# Redesigning an antibody Fv against PH0637

The target was UPF0111 protein PH0637 from Pyrococcus horikoshii.

Target sequence: MIKMQVWKKLFAKSPFKPLIRHAEVVVQTVETLEKALDSWARGDYENMKEYAKKVDDLEDIADKIKSELRDSITSKLLMPVQRTDILEYLHMQDKIADAAEDTAKWLLIKRNLDSIPNDIKDIILKMGKESIKAAKLVYEAIKQLDNVLESGFAEKEIKKEYKIIKQIEEVESKIDGLDSKLMEIVFTSELDWKDGLYILNIARTLSNISDKAKDTAERIRVLMNK

Starting Fv, numbered sequentially along each chain: VH: QVQLVQSGAEVKKPGASVKVSCETSGYTFTRYGISWVRQAPGHGLEWMGWISAYNGRTNYAQKLQGRVTMTTDTSTSTAYMELRSLRSDDTAVYYCARTSYEGNKYVRFDYWGQGTLVTVSS VL: DIQMTQSPSSVSASVGDRVTITCRASQGISSYLAWFQHKPGKAPKLLIYKASTLESGVPSRFSGSGSGTDFTLTISSLQPEDFATYYCQQYNTFPYTFGQGTRLEIK

Modelled complex:
């Protein structure tokens, strides 16, 4: 408590506010990807293409925010938190948006989806929904880290943080289960080999979203320890 | 209020063609597909193919590939099925059915036409 | 093409009986299975879709179960209007194939 009040007086604002701003754009990126996935599953190539373009634009915005933050951070601005820890967190959080853009690029490759079974489309859509949940939990986690700092590292606020981190791990585990189910269907069905590669690459990029969300959650633990 | 009304019964000779119409009403035609299903006397239901009213894409049963053409006319909300080079074993009742199209998680044949008897005899 | 195999080919039963019809897919179709009732001179009628979801207006004595490759239609208490031929259909992968049918007759 006293430590926090002295910190606020010495520094104009929380070192986590810029990371929260970046996380908002990352969430928007993944939410837009879900709209692209919905259009993709319906076979609406034109709307899917529009949403995929928006994913690319939002990822560019996230990358620009990252570059601005990296340029503005100096050694004397983040006394209670090391600059390298902030930059490593920012790097991991930005990779969530990168993975979303990778998914969007794969969606654009195939115009006609009649050869893709409905059960495969369902699993891909579920993976997308869980990926949004993971990104939103990352946003909640960085916001809660700000609360931990404001409280002077109160045990109650730390406990809330670990709960959010656990939820991110549970979502990542669920996506791993969906990916395993999808892999089994692809390799045990009469699906054309090119369609199989296409689907498995989409699944891999969706899994990367949750993997990077989990990696970002681990960086929150580092940020919280000091 | 959803309705599918098919053209009348037809009698054809082997080698001829038949074109069955399916006029729809009570829903937005371009948001759904139309499947064609037939039943020969003494036999079960056979899926013939599907057409999207949204973009005109088709998928035909392999048995009928090369002999069947499915089309739509969005100005009249009507689907058509043409079967060429008719044989006696094409004698059947032909049905059109509304189906969900492209990216649908639930494809239901929820509304059916009344059926069109096509008889092929020499 | 996914082959759909129904069992039995026919069933003789009385009003009030419980009847079970099975359907097996040649490969996994998840829950993308529908059941239809077909009476002579009528169009087929959708009873159940997505393996277990009852179509609006269909009596609750009809139920469906299963996923993957093995599926079941159950009529809990037969009524006079239930004597018909029943078909399963997969709609996971084109072509959307039907089973060969099960004829339900009065004993």

All structures and binding outcomes were computational predictions, and none was measured.

## CDR-H3 and the VL loops

Step 1 changed VH E to S at position 102 and K to N at 105, plus VL S to R at 30, N to I at 92 and T to L at 93. VH E102 had grazed target A41 and R42, and VH K105 had rested on target L125. VL S30 had touched target D119, VL N92 had hydrogen-bonded to target N118 and D119, and VL T93 had brushed target P117.

The variant was expected to bind far less tightly than the start, which remained the current lead. No reliable pose emerged. Removing the polar side chain of VL N92 was one plausible cause among the five replacements.

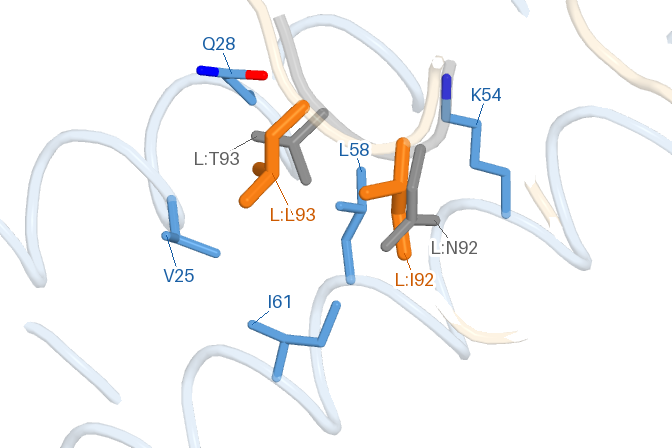
VL N to I at 92 and T to L at 93 are shown with target V25, Q28, K54, L58 and I61, the old binder overlaid on the new pose (old side chains gray, new orange, target blue). In every panel, a dashed line is a polar contact in that particular model; some don't hold up in repeat predictions, and the text doesn't count them.

Step 2 rewrote a stretch of VH: Y to W at position 101, E to L at 102, G to P at 103, N to G at 104 and K to D at 105. The first four had only skimmed the target around A41, R42 and N118, while the lysine had lain against target L125.

Here the replacements raised predicted binding, and the variant became the current lead. VH W101 packed against target R42, VH G104 grazed target D122, and the other three made no lasting contact. Hydrogen bonds appeared from VH N55 to the target G43 backbone and from VL S30 to target D119. The adjacent proline and glycine may have favored a better-fitting turn.

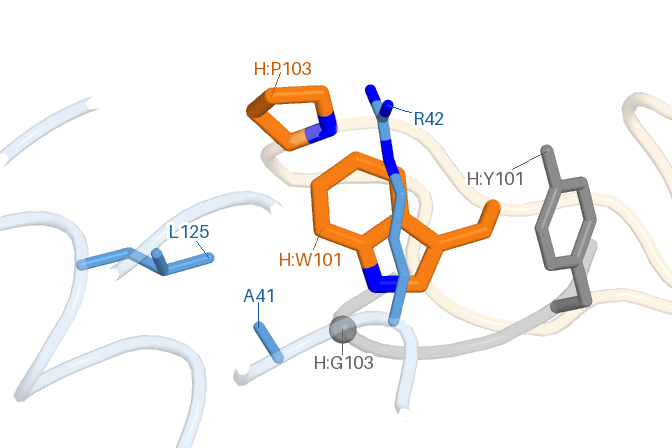
VH Y to W at 101 and G to P at 103 are overlaid near target A41, R42 and L125.

Step 3 made VH Y to W at position 106, with VL G to R at 28 and F to Y at 94. Only VL F94 had held a steady contact, with target D114.

In the model, the variant performed on par with the current lead and was not kept. VH W106 lay against target A41, R42, N118, D122 and L125, hydrogen-bonding to D122. VL R28 formed a salt bridge with target D119 and touched target I185, while VL Y94 stayed on target D114. Contacts lost by VH N55 and VH R57 may have offset these gains.

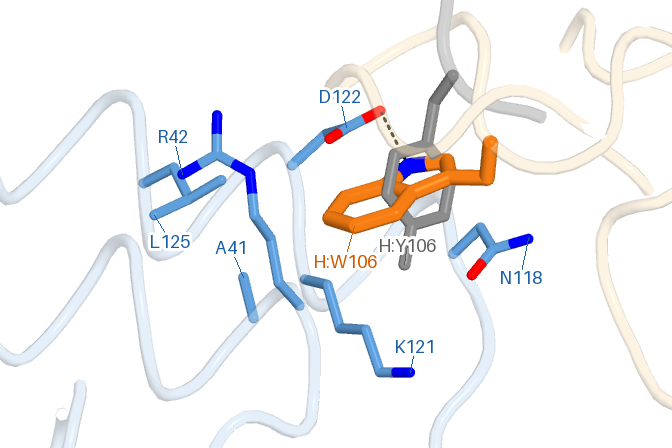
VH Y to W at 106 is shown among target A41, R42, N118, K121, D122 and L125.

## Around target R42

Step 4 changed VH T to E at position 99, W to Y at 101 and R to Y at 108. Of these, only VH W101 had engaged the target, at R42.

The variant was predicted to bind much less tightly than the current lead and was dropped. VH Y101 still met target R42, but VH N55, VL S30 and VL Y96 lost hydrogen bonds to the target. The other two replacements, still out of contact, may have disturbed the base of CDR-H3.

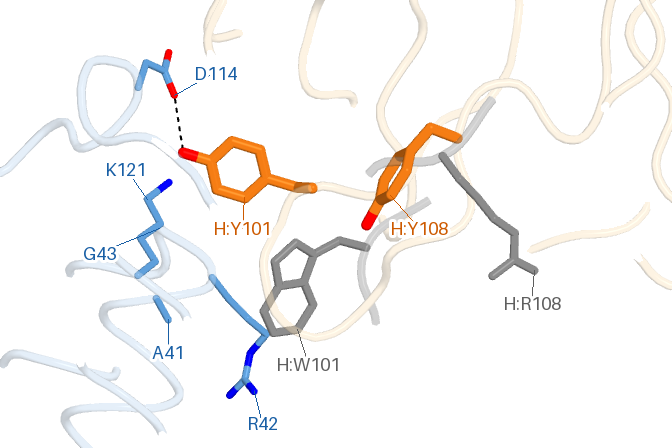
VH W to Y at 101 and R to Y at 108 are overlaid with target A41, R42, G43, D114 and K121.

Step 5 combined VH W to Y at position 101 and Y to W at 106 with VL K to Y at 50. Again, the only steady contact had been VH W101 on target R42.

Here computed binding fell slightly, so the current lead stood. VH Y101 kept that contact, VH W106 merely brushed target D122, and VL Y50 found no partner. The contacts did not explain the dip.

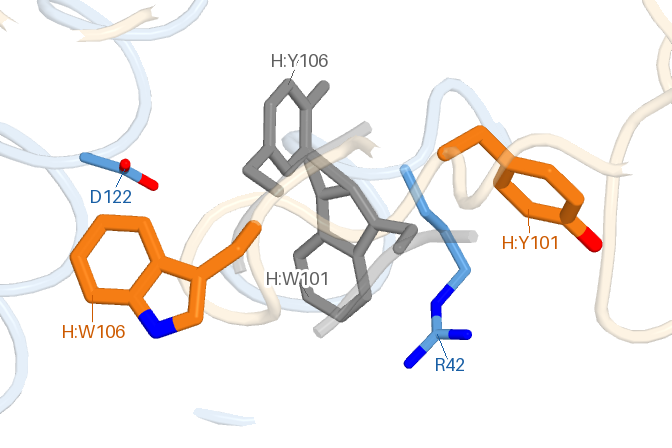
VH W to Y at 101 and Y to W at 106 are overlaid beside target R42 and D122.

Step 6 joined VH W to Y at position 101 to VL S to D at 31 and F to Y at 94. VH W101 had rested on target R42 and VL F94 on target D114, while VL S31 had no regular partner.

Against the target, the variant was predicted to perform better and became the current lead. Both tyrosines kept their predecessors' contacts, and VL D31 stayed off the target. The gain had no visible cause and could not be assigned to one replacement.

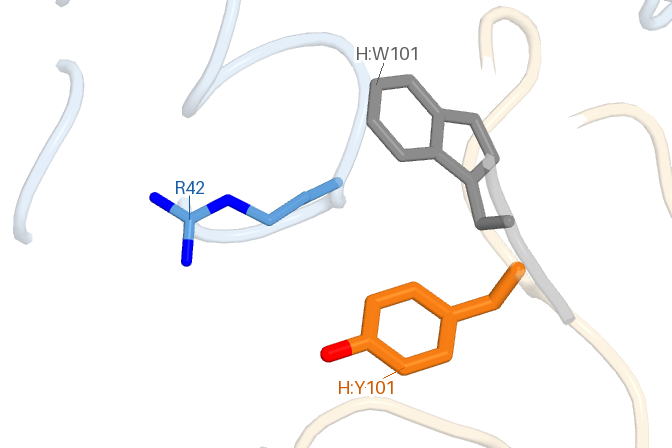
VH W to Y at 101 is overlaid next to target R42.

## The target surface from D114 to L125

Step 7 made VH G to V at position 104 and VL Y to N at 32. The glycine had grazed target D122, and the tyrosine had covered target N118 and D119 while hydrogen-bonding to D122.

The modelled variant probably bound less tightly than the current lead and was set aside. VH V104 reached target L125, and new hydrogen bonds formed to the backbone of target A41 and R42. However, VL N32 barely reached the tyrosine's partners, VH P103 left target K121 and D122, and VL S30 lost its hydrogen bond. Asparagine may have been too short to stand in for the ring.

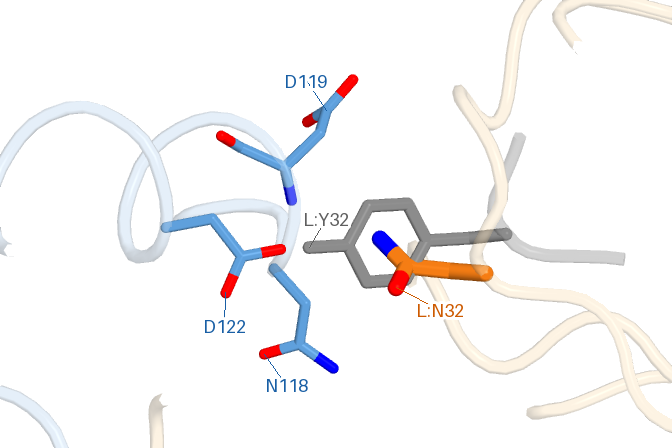
VL Y to N at 32 is shown with target N118, D119 and D122.

Step 8 changed VL D to S at position 31 and Y to W at 94. The aspartate had lacked a steady contact, and the tyrosine had leaned on target D114.

Here the pair sharply lowered predicted binding and was discarded. VL W94 stayed on target D114 and hydrogen-bonded to its backbone, but VH N59 lost its bond to that residue, and VH P103 came off target K121 and D122. The larger ring may have shifted the pose, or the aspartate may have mattered indirectly.

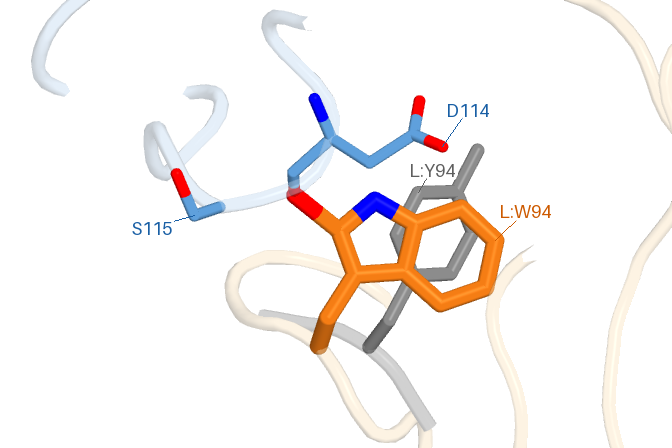
VL Y to W at 94 is shown beside target D114 and S115.

Step 9 made VH Y to W at position 106 and VL G to R at 28. Neither old residue had touched the target consistently.

The variant performed slightly better in the predictions and became the current lead. VH W106 settled against target N118, K121 and D122, as VH P103 gave up the latter two. Both the tryptophan and the VH G104 backbone hydrogen-bonded to target D122. VL R28 formed a salt bridge with target D119 and lay on target I185. An indole donor and a positive charge plausibly suited this acidic patch, although both had featured in step 3 without a net gain.

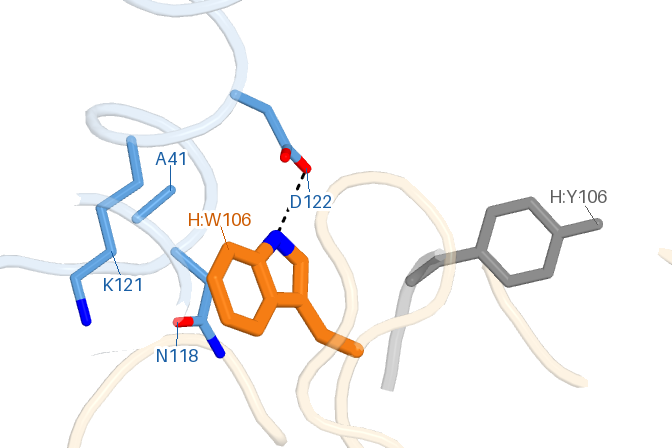
VH Y to W at 106 is shown with target A41, N118, K121 and D122.

## CDR-H1 and the VL edge of the interface

Step 10 changed VH R to E at position 31, with VL R to S at 28 and D to R at 31. Only VL R28 had engaged the target, at D119 and I185.

The variant was expected to bind far less tightly, leaving the current lead in place. None of the new residues held a contact, and VH P103 and VH W106 lost some packing. The missing salt bridge likely contributed. As in step 8, a large drop accompanied removal of VL D31, though neither step isolated it.

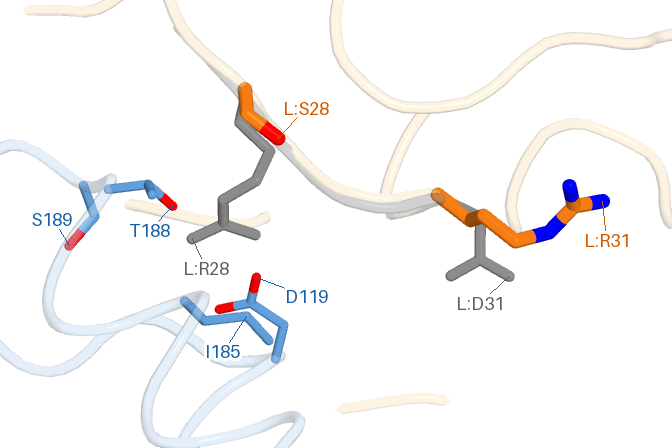
VL R to S at 28 and D to R at 31 are shown with target D119, I185, T188 and S189.

Step 11 made VH R to D at position 31 and R to P at 108, plus VL T to Y at 93. The arginines had no stable target contact, and the threonine had skimmed target P117.

Here predicted binding held steady, and the current lead was retained. VL Y93 packed against target P117, but VH P103 left target L125, and VH W106 lost packing on target K121 and D122. These shifts may have cancelled out.

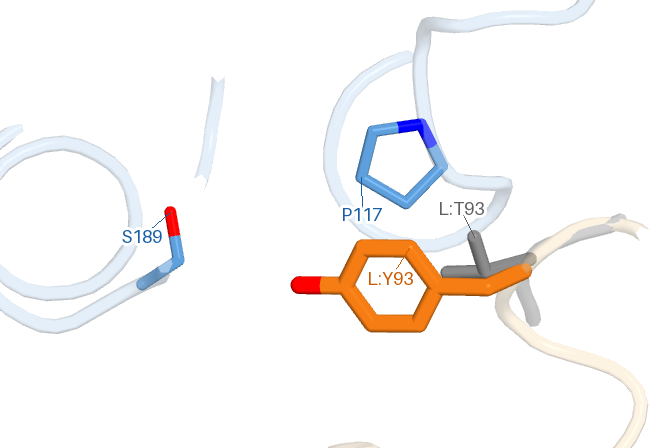
VL T to Y at 93 is shown near target P117 and S189.

Step 12 combined VH R to D at position 31 with VL Q to K at 27 and T to Y at 93. VH R31 had been out of contact, VL Q27 had rested on target E190, and VL T93 had grazed target P117.

The modelled variant performed on par with the current lead and was not adopted. VL Y93 again covered target P117. VL K27 hardly reached target E190, so the opposite charges apparently formed no useful pair.

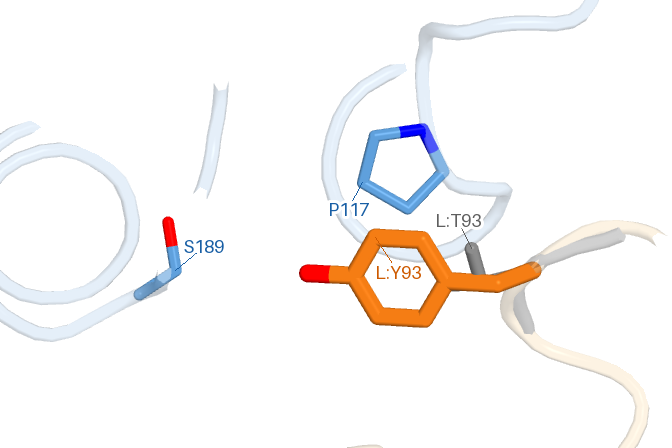
VL T to Y at 93 is drawn with target P117 and S189.

Step 13 made only VH R to D at position 31, previously without a partner, and VL T to Y at 93, previously in light contact with target P117.

The variant was expected to bind about as well as the current lead, which stayed. VH D31 remained out of contact, and the packing of VL Y93 on target P117 brought no evident benefit. By comparison, the extra replacements in steps 11 and 12 appeared roughly neutral.

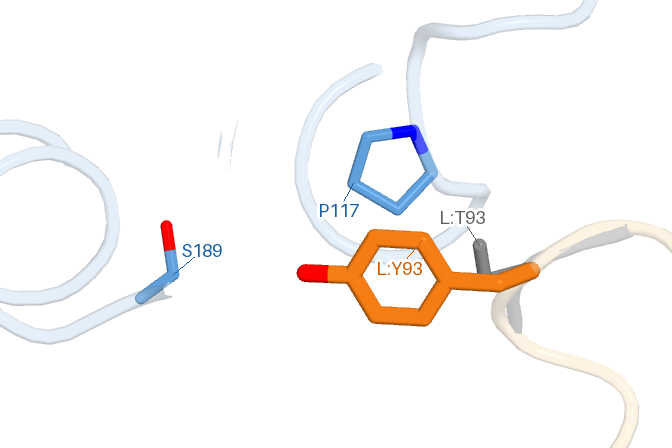
Target P117 and S189 are shown beside VL T to Y at 93.

Step 14 changed VH R to D at position 31, with VL R to S at 28 and T to W at 93. VH R31 had lacked a partner, VL R28 had held target D119 and I185, and VL T93 had brushed target P117.

Here the replacements slightly lowered computed binding and were not kept. VL W93 spread over target P117, S189 and L191, while VH D31 and VL S28 made no lasting contact. The broader packing may not have fully repaid the lost salt bridge.

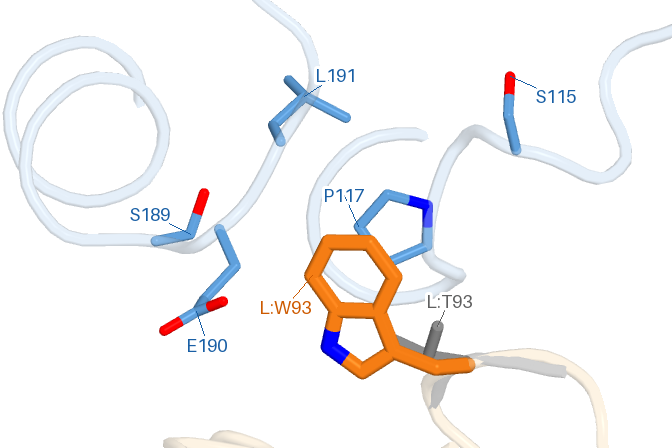
VL T to W at 93 is shown among target S115, P117, S189, E190 and L191.

## The whole interface

The best design came from step 9 and carried the replacements of steps 2, 6 and 9, with VH position 101 back at tyrosine. It was predicted to bind far better than the start, through a confidently modelled interface.

Final sequence: VH: QVQLVQSGAEVKKPGASVKVSCETSGYTFTRYGISWVRQAPGHGLEWMGWISAYNGRTNYAQKLQGRVTMTTDTSTSTAYMELRSLRSDDTAVYYCARTSYLPGDWVRFDYWGQGTLVTVSS VL: DIQMTQSPSSVSASVGDRVTITCRASQRISDYLAWFQHKPGKAPKLLIYKASTLESGVPSRFSGSGSGTDFTLTISSLQPEDFATYYCQQYNTYPYTFGQGTRLEIK

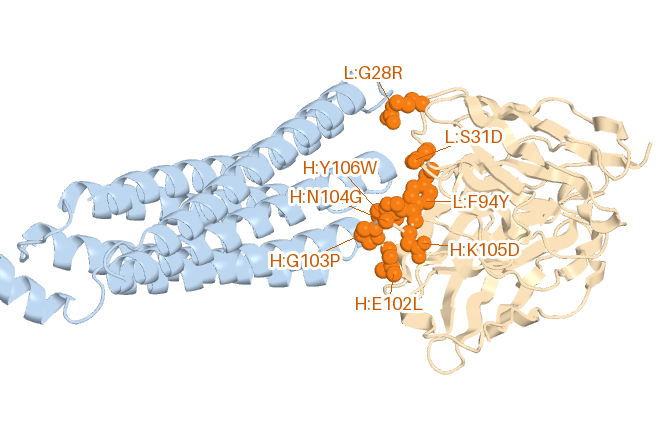
The final complex is shown with the target pale blue, the binder pale orange and side chains that differ from the start as orange spheres.

The predictions favored a binder that surrounded target N118, D119 and D122 with hydrogen-bonding groups and aromatic rings. VL S30, Y32, N92 and Y96 and the VL Y91 backbone supplied these, with a slight further gain from VH W106 and a positive VL R28 together. In the favored CDR-H3, VH Y101, L102 and P103 laid ring and aliphatic surfaces over target A41, R42 and L125, and VH G104 offered its backbone to target D122. Target D114 was met by a charged VH R57, a polar VH N59 and an aromatic VL Y94, while VH Y54 hydrogen-bonded to target D44 and N47.

The predictions also favored keeping VL D31, despite its lack of direct contact. They disfavored combinations that removed VL R28, Y32 or N92, put tryptophan at VL 94, or placed glutamate at VH 99 with tyrosine at VH 108, although none of these was tested alone. Larger rings at VL 93 added contact without a predicted gain in any variant tried.